Biochemist: A valine in a surface loop stands out in this site on a META domain-containing protein from Gammaproteobacteria, with acidic and amide side chains on the strands nearby. The binder is a nanobody, numbered sequentially rather than by an antibody scheme.

The target is: MNKQIVGCIIVLLLSGCQSMSSGDNLRSFILGDWQVESVMGTPTVVSPANLSFLAGGKIAGNNSCNNFFGSYTVEGDKVKLMPAGSTRMMCPESLMRQAGLIDKAMPLVATAEMKTDNLEFLDSAGKSIFILNKL

The starting nanobody is: ELQLVESGGGLVQAGGSLTVSCAASGFAVSTSFMGWSRQAPGKERELVAYINSRARTKYEDTVKGRFTISRDNAKNTLYLQMNSLKPEDTAMYYCARYALRPDERDYWGQGTQVTVSG

Co-folded model of the target and the binder:
């Protein structure tokens, strides 16, 4: 097949494209719904906590108690989360405490690491801020 | 139209078992973030178990090892099997589908009462 021979040659000549793919892939990899597995090193208690990354730089989710919305940016491996508003429900104290932790954690996010069906957000010092599992 | 209908609640003796069911329509439980919550009189509603779209489950500590969340995708039905029931498990039990989009709302059923005596 003539196309396969040309494809192999193109791939070898464009080996620089592989070195660029990880940074460009985060913008598409991050899209969708993610369950919060841990926040700032603490495994989450049973809660509906999730982060949803939508097209157009929109973020939404649940912080364990309240639904929130805002925006985000991705540049290479750099990520910025900018929550803007939320609902104001009351929840049991453990969920309110976890919600406070998630709210505090979101603006600390600086970079991300992609893994199979797993996403880790880190602060500027490389400390783990979120561990997320794909939904 | 999205609907959740709980059933299977009732009166049961301490140490006994009960399964509550949640029939869903208008969406697939198999691809949804689903949970069981309970509300005892004078208390806030608390999430006791969930099952997500990847079939991962998590349990509140006081029910872990006694309660099992499951689903039947063919019947589009969510279950909560409750074993070794205690009087403090007495509550209205609600099925929920949690919103994952900013223009969605959480959906709740009407609830089914579980009363543990003795």

Structural biologist: All structures and outcomes here come from computation, not experiment. Each trial is compared with the best design so far, the reference.

Biochemist: Should the binder substitutions A55G and R105P be avoided?

Structural biologist: No, they greatly boost predicted binding, and both enter the reference. Neither position, in CDR2 and CDR3 respectively, steadily touches the target before or after. The pose shifts, however: binder K58 gains a hydrogen bond to the backbone of target E37, while binder Y50 loses one to target Q35. Altered loop flexibility may be responsible.

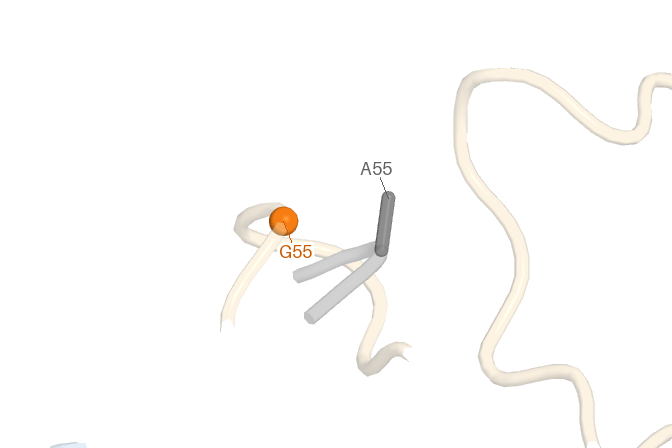
A55G, with no target residue near enough to draw; close-ups show old side chains gray, new ones orange and target residues blue. In every panel, a dashed line is a polar contact in that particular model; the description keeps to bonds found in a majority of the models.

Biochemist: What happens to binding with A28T and E104Q?

Structural biologist: It likely goes up, and both are kept. These CDR1 and CDR3 positions make no lasting target contact in either form, so contacts don't explain the gain.

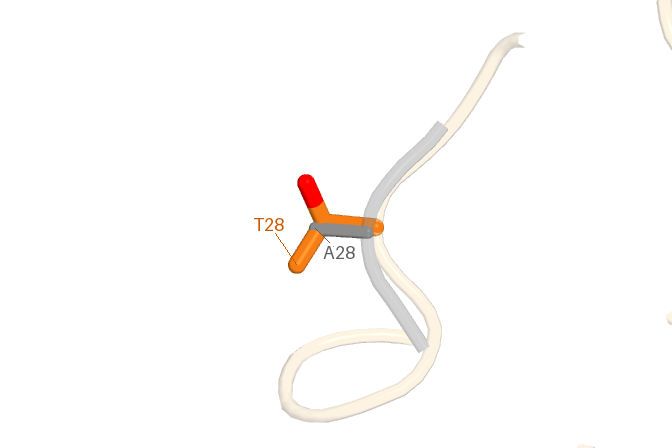
A28T, with no target residue close enough to draw.

Biochemist: Do K58G and P102A make a better binder?

Structural biologist: No, a far worse one is predicted, with no reliable pose. In the reference, binder K58 forms a salt bridge with target E37 and hydrogen bonds with target T44, while binder P102 rests against target P48 and N50. Glycine and alanine offer much less, though either loss could dominate.

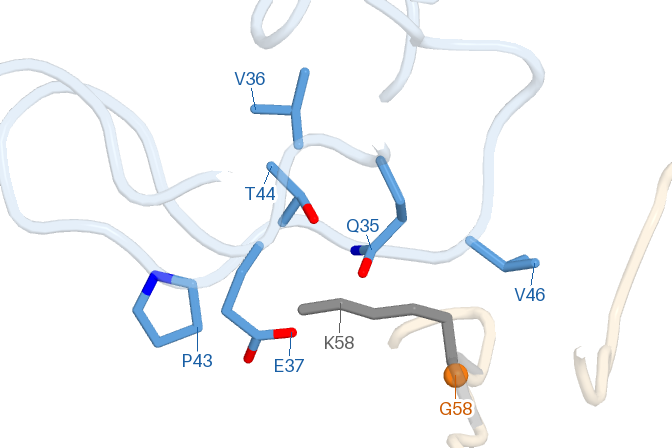
K58G, laid onto the reference pose, near target E37, T44 and V46.

Biochemist: Does Y50V make the nanobody a weaker binder?

Structural biologist: Yes, much weaker in the model. This CDR2 valine still touches target V46, as tyrosine does, but the pose moves, and binder R54 and K58 lose their hydrogen bonds to the backbone of target K134 and E37. The damage may come through that repositioning.

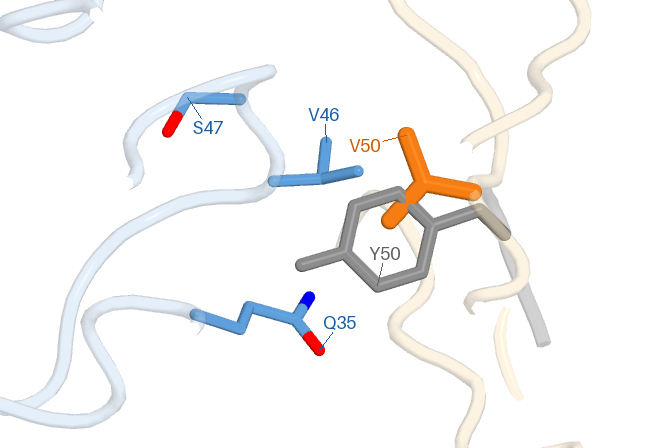
Y50V beside target Q35, V46 and S47.

Biochemist: Explain what K58H with R101Q does to binding.

Structural biologist: The pair severely impairs predicted binding and leaves the docking uncertain. Binder K58 and R101 form salt bridges with target E37 and D33, respectively. Shorter, largely uncharged replacements probably suit those acids poorly.

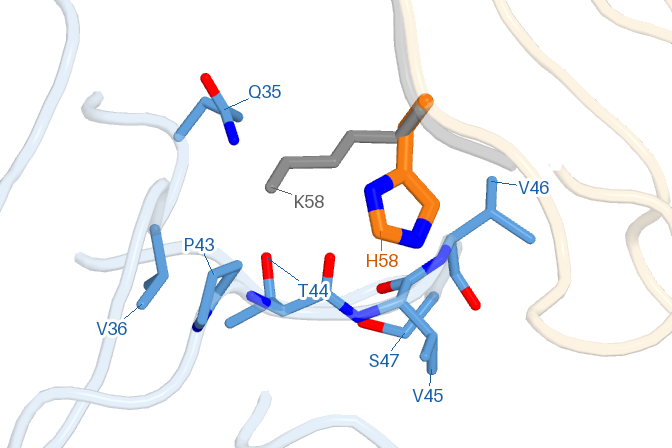
K58H, laid onto the reference pose, near target T44, V45 and V46.

Biochemist: What does Y50F do to binding?

Structural biologist: It is predicted to weaken it sharply. The tyrosine lies against target V46, whereas the phenylalanine variant cannot be placed reliably. Only a hydroxyl is removed, suggesting that polarity matters here, although the reference shows no steady hydrogen bond from it to the target.

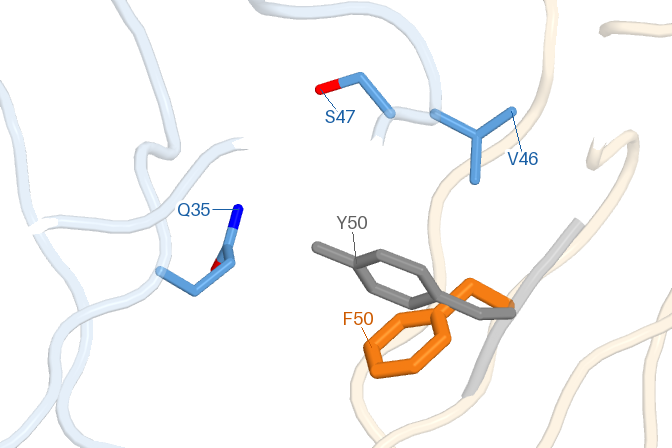
Y50F, laid onto the reference pose, near target Q35, V46 and S47.

Biochemist: Should R54Y with R56K be avoided?

Structural biologist: Yes, computed binding drops steeply. In CDR2, R54 makes a salt bridge with target D117 and a hydrogen bond to the backbone of target K134; tyrosine only grazes target K134 and L135. Binder K56 turns a contact with target N133 into a hydrogen bond, apparently too little compensation.

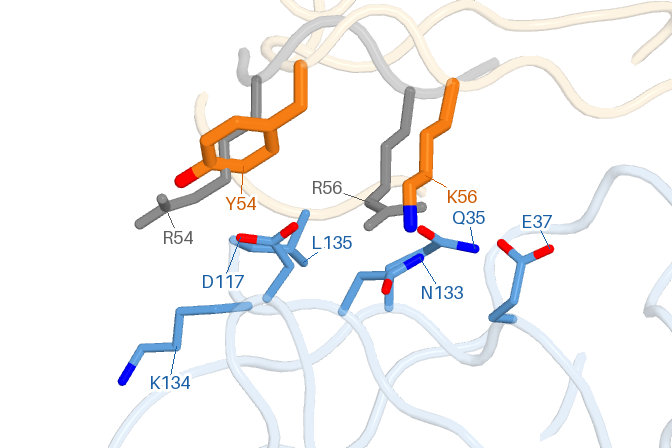
R54Y and R56K near target D117, N133, K134 and L135.

Biochemist: What happens in the variant with S32Y and P105R?

Structural biologist: Binding likely falls a long way, and no dependable pose emerges. Neither original residue steadily contacts the target. Added bulk in CDR1 or losing the CDR3 proline could disturb the loops.

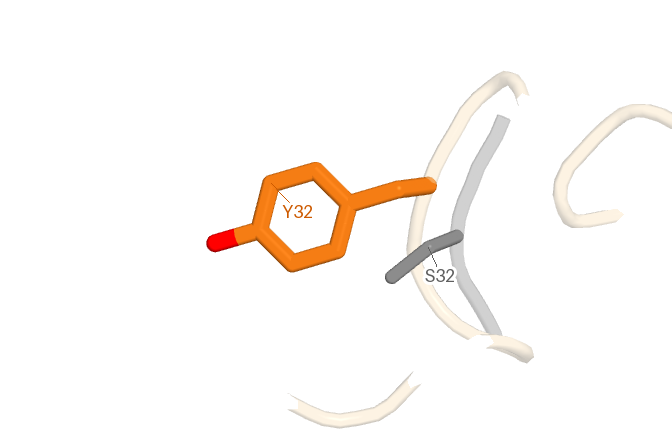
S32Y, laid onto the reference pose, with no target residue in drawing range.

Biochemist: Do S32H and Q104E improve the binder?

Structural biologist: No, it is predicted to be far worse, with its placement unresolved. The pair enlarges a CDR1 serine and restores a negative charge in CDR3, but neither position has a steady target contact to explain the loss.

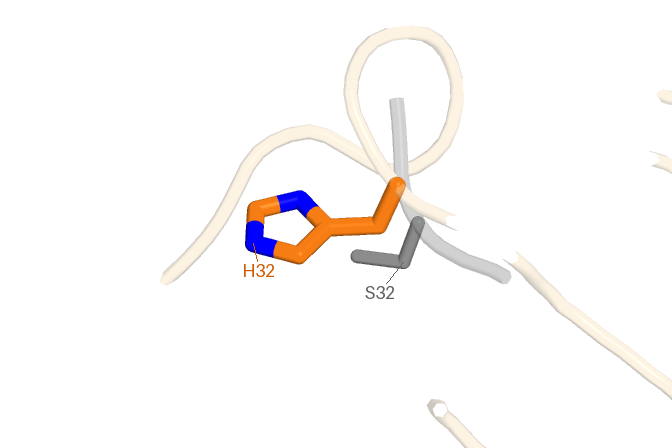
S32H, with no target residue near enough to show.

Biochemist: Do R101Q and P102V weaken binding?

Structural biologist: Yes, greatly, according to the prediction, which settles on no clear pose. Glutamine cannot reproduce the arginine's salt bridge with target D33, and valine replaces the rigid ring lying against target P48 and N50. Either could loosen CDR3's hold.

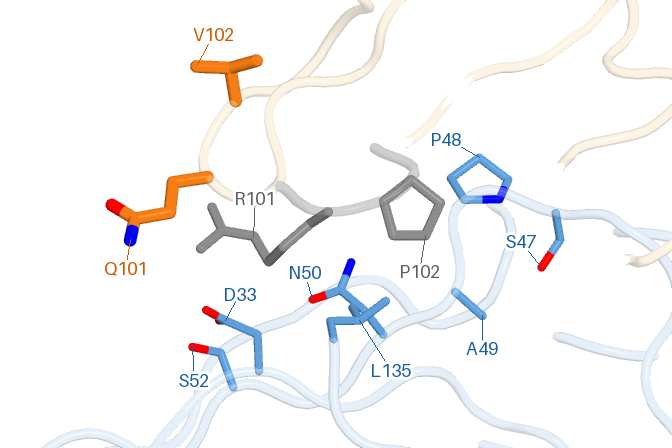
R101Q and P102V, laid onto the reference pose, near target D33, P48 and N50.

Biochemist: Explain the effect of T31D with S32Y.

Structural biologist: Modelled binding is badly impaired, and the complex has no trustworthy arrangement. Neither CDR1 residue steadily touches the target in the reference. Bulk at binder position 32 is again a suspect, but so is the new charge.

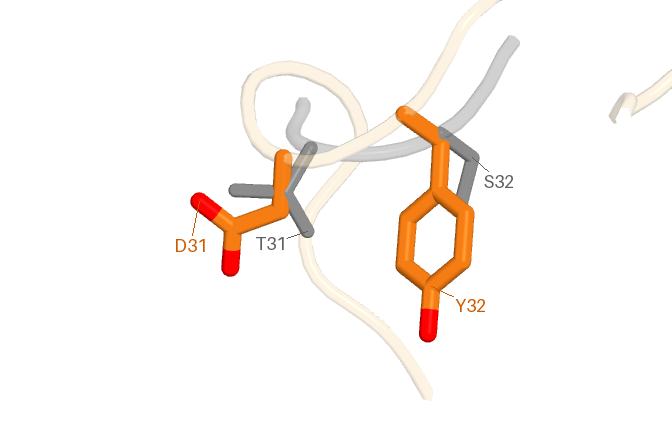
T31D and S32Y, with no target residue close enough to show.

Biochemist: What do S53P and Q104E do to binding?

Structural biologist: They are expected to weaken it greatly. Unlike serine, the CDR2 proline reaches target L135, while binder position 104 still makes no steady contact. The pose shifts: binder Y50 and N52 gain hydrogen bonds to target Q35, but binder F33 leaves target L135 and binder K58 loses its bond to the backbone of target E37. New contacts need not mean a better design.

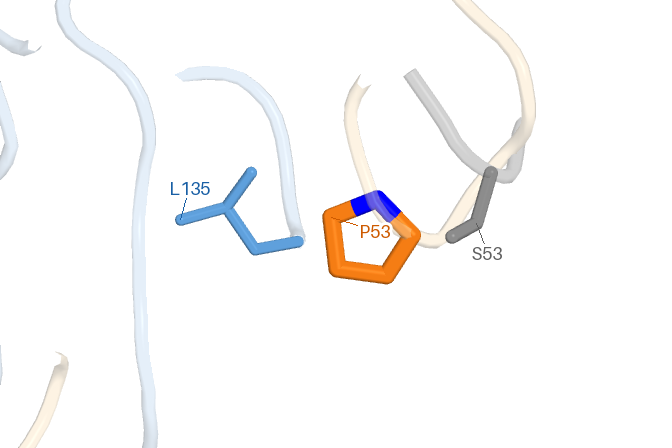
S53P beside target L135.

Biochemist: Should Y50N be avoided?

Structural biologist: No, it boosts predicted binding and joins the reference. Asparagine keeps the contact with target V46, binder N52 gains a hydrogen bond to target Q35, and binder K58 replaces binder D61 against target V45. Given the valine and phenylalanine results, this position seems to prefer a polar group, perhaps best on a compact side chain.

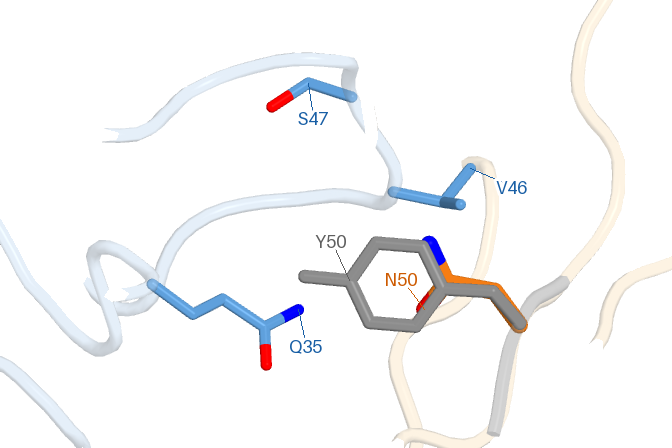
Y50N beside target Q35, V46 and S47.

Biochemist: What happens to binding with N52Q and R101V?

Structural biologist: It likely plummets, with no convincing pose. Valine cannot form the salt bridge to target D33, and the longer glutamine may misplace the hydrogen bond to target Q35. Their effects cannot be separated.

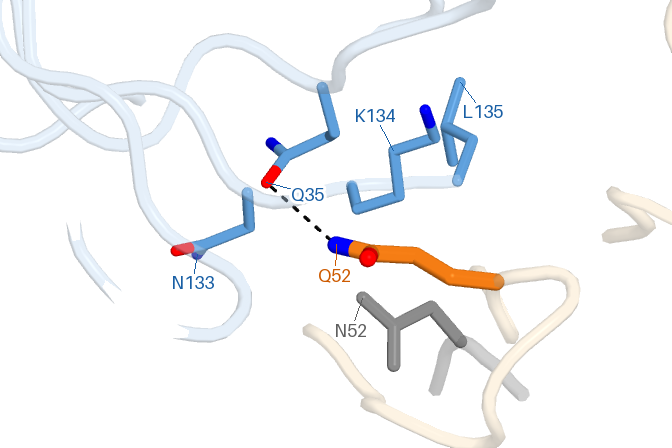
N52Q near target Q35, N133, K134 and L135.

Biochemist: Does N52F make a better binder?

Structural biologist: No, predicted binding is about the same, so the reference keeps asparagine. The ring trades the hydrogen bond to target Q35 for packing against target Q35 and L135, while binder F33 loses touch with L135. The gains and losses may cancel.

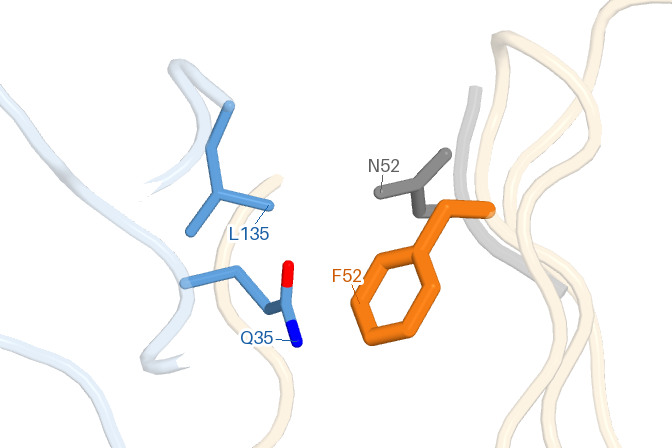
N52F beside target Q35 and L135.

Biochemist: Do S32H and S53P make a weaker binder?

Structural biologist: Yes, weaker in the model. Neither position steadily contacts the target before or after, and binder R54 merely moves its packing from target K134 to D117. The contacts offer no clear cause.

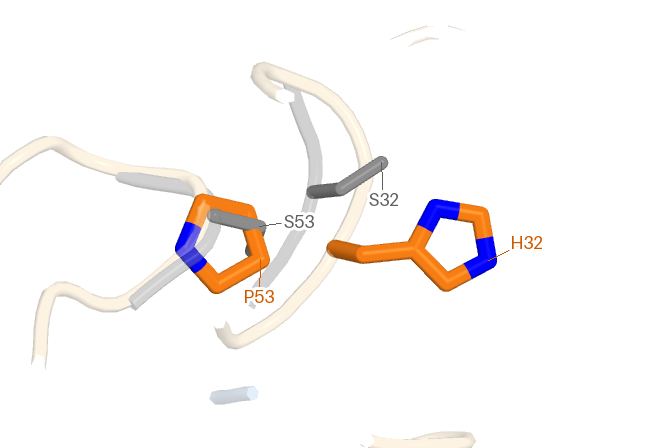
S32H and S53P, with no target residue in drawing range.

Biochemist: Explain what S32Y with N50Y does to binding.

Structural biologist: It heavily impairs predicted binding, leaving the pose undetermined. Restoring tyrosine beside target V46 undoes an earlier gain, and the larger CDR1 residue may add to the cost.

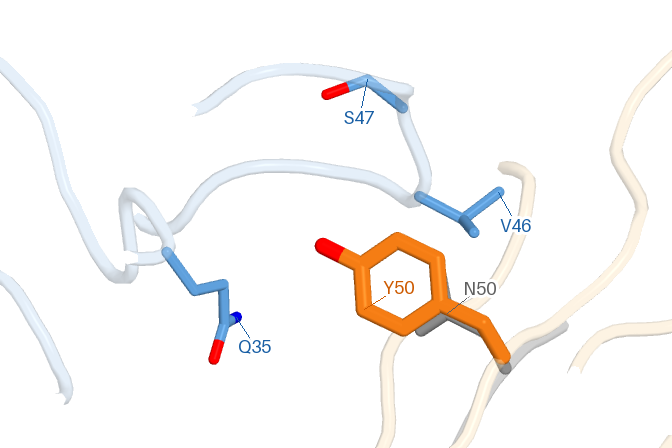
N50Y near target Q35, V46 and S47.

Biochemist: What does Y59F do to binding?

Structural biologist: Nothing notable; predicted binding holds steady and the reference stays. This CDR2 residue hydrogen bonds to target V46 backbone to backbone, which phenylalanine also does, so the hydroxyl appears dispensable.

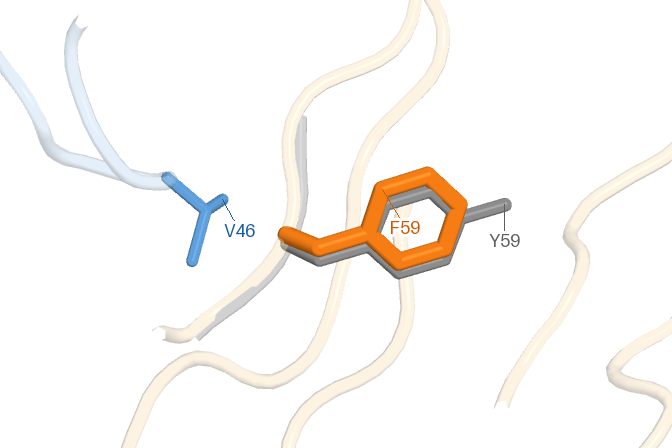
Y59F beside target V46.

Biochemist: Which design comes out best overall?

Structural biologist: The one carrying A28T, Y50N, A55G, E104Q and R105P. It is predicted to bind far better than the start, with a confidently modelled interface.

Its sequence is: ELQLVESGGGLVQAGGSLTVSCAASGFTVSTSFMGWSRQAPGKERELVANINSRGRTKYEDTVKGRFTISRDNAKNTLYLQMNSLKPEDTAMYYCARYALRPDQPDYWGQGTQVTVSG

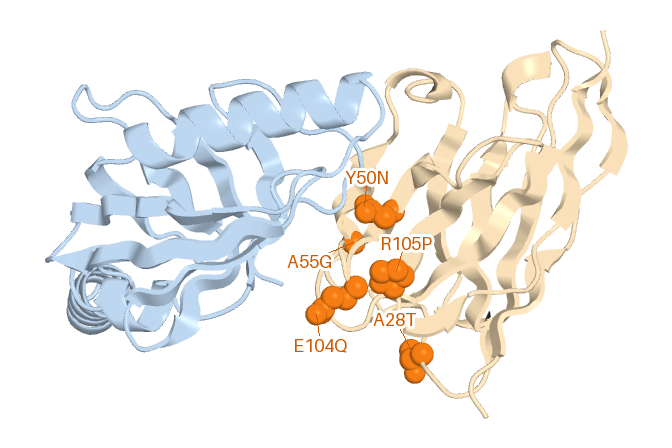
The final complex, with the target pale blue, the binder pale orange and side chains that differ from the start as orange spheres.

Biochemist: So what does this target want from a binder?

Structural biologist: The predictions favor long, positive side chains facing its acids: binder R54 at target D117, binder K58 at target E37 and binder R101 at target D33. Every trial replacing one fares much worse, though always alongside another substitution. Nonpolar contacts accompany them, with binder L47 and P102 against the target's V46 to P48 loop, and binder F33 and L100 against target L135.

Beside target V46, the predictions favor a small polar asparagine at binder position 50, and disfavor valine and phenylalanine. Binder position 52 accepts asparagine or phenylalanine, and position 59 works through its backbone with either ring tested. Away from direct contact, they favor keeping the binder pairs G55 with P105 and T28 with Q104. They also lean against bulky residues at binder position 32 and proline at 53, although neither is tested alone.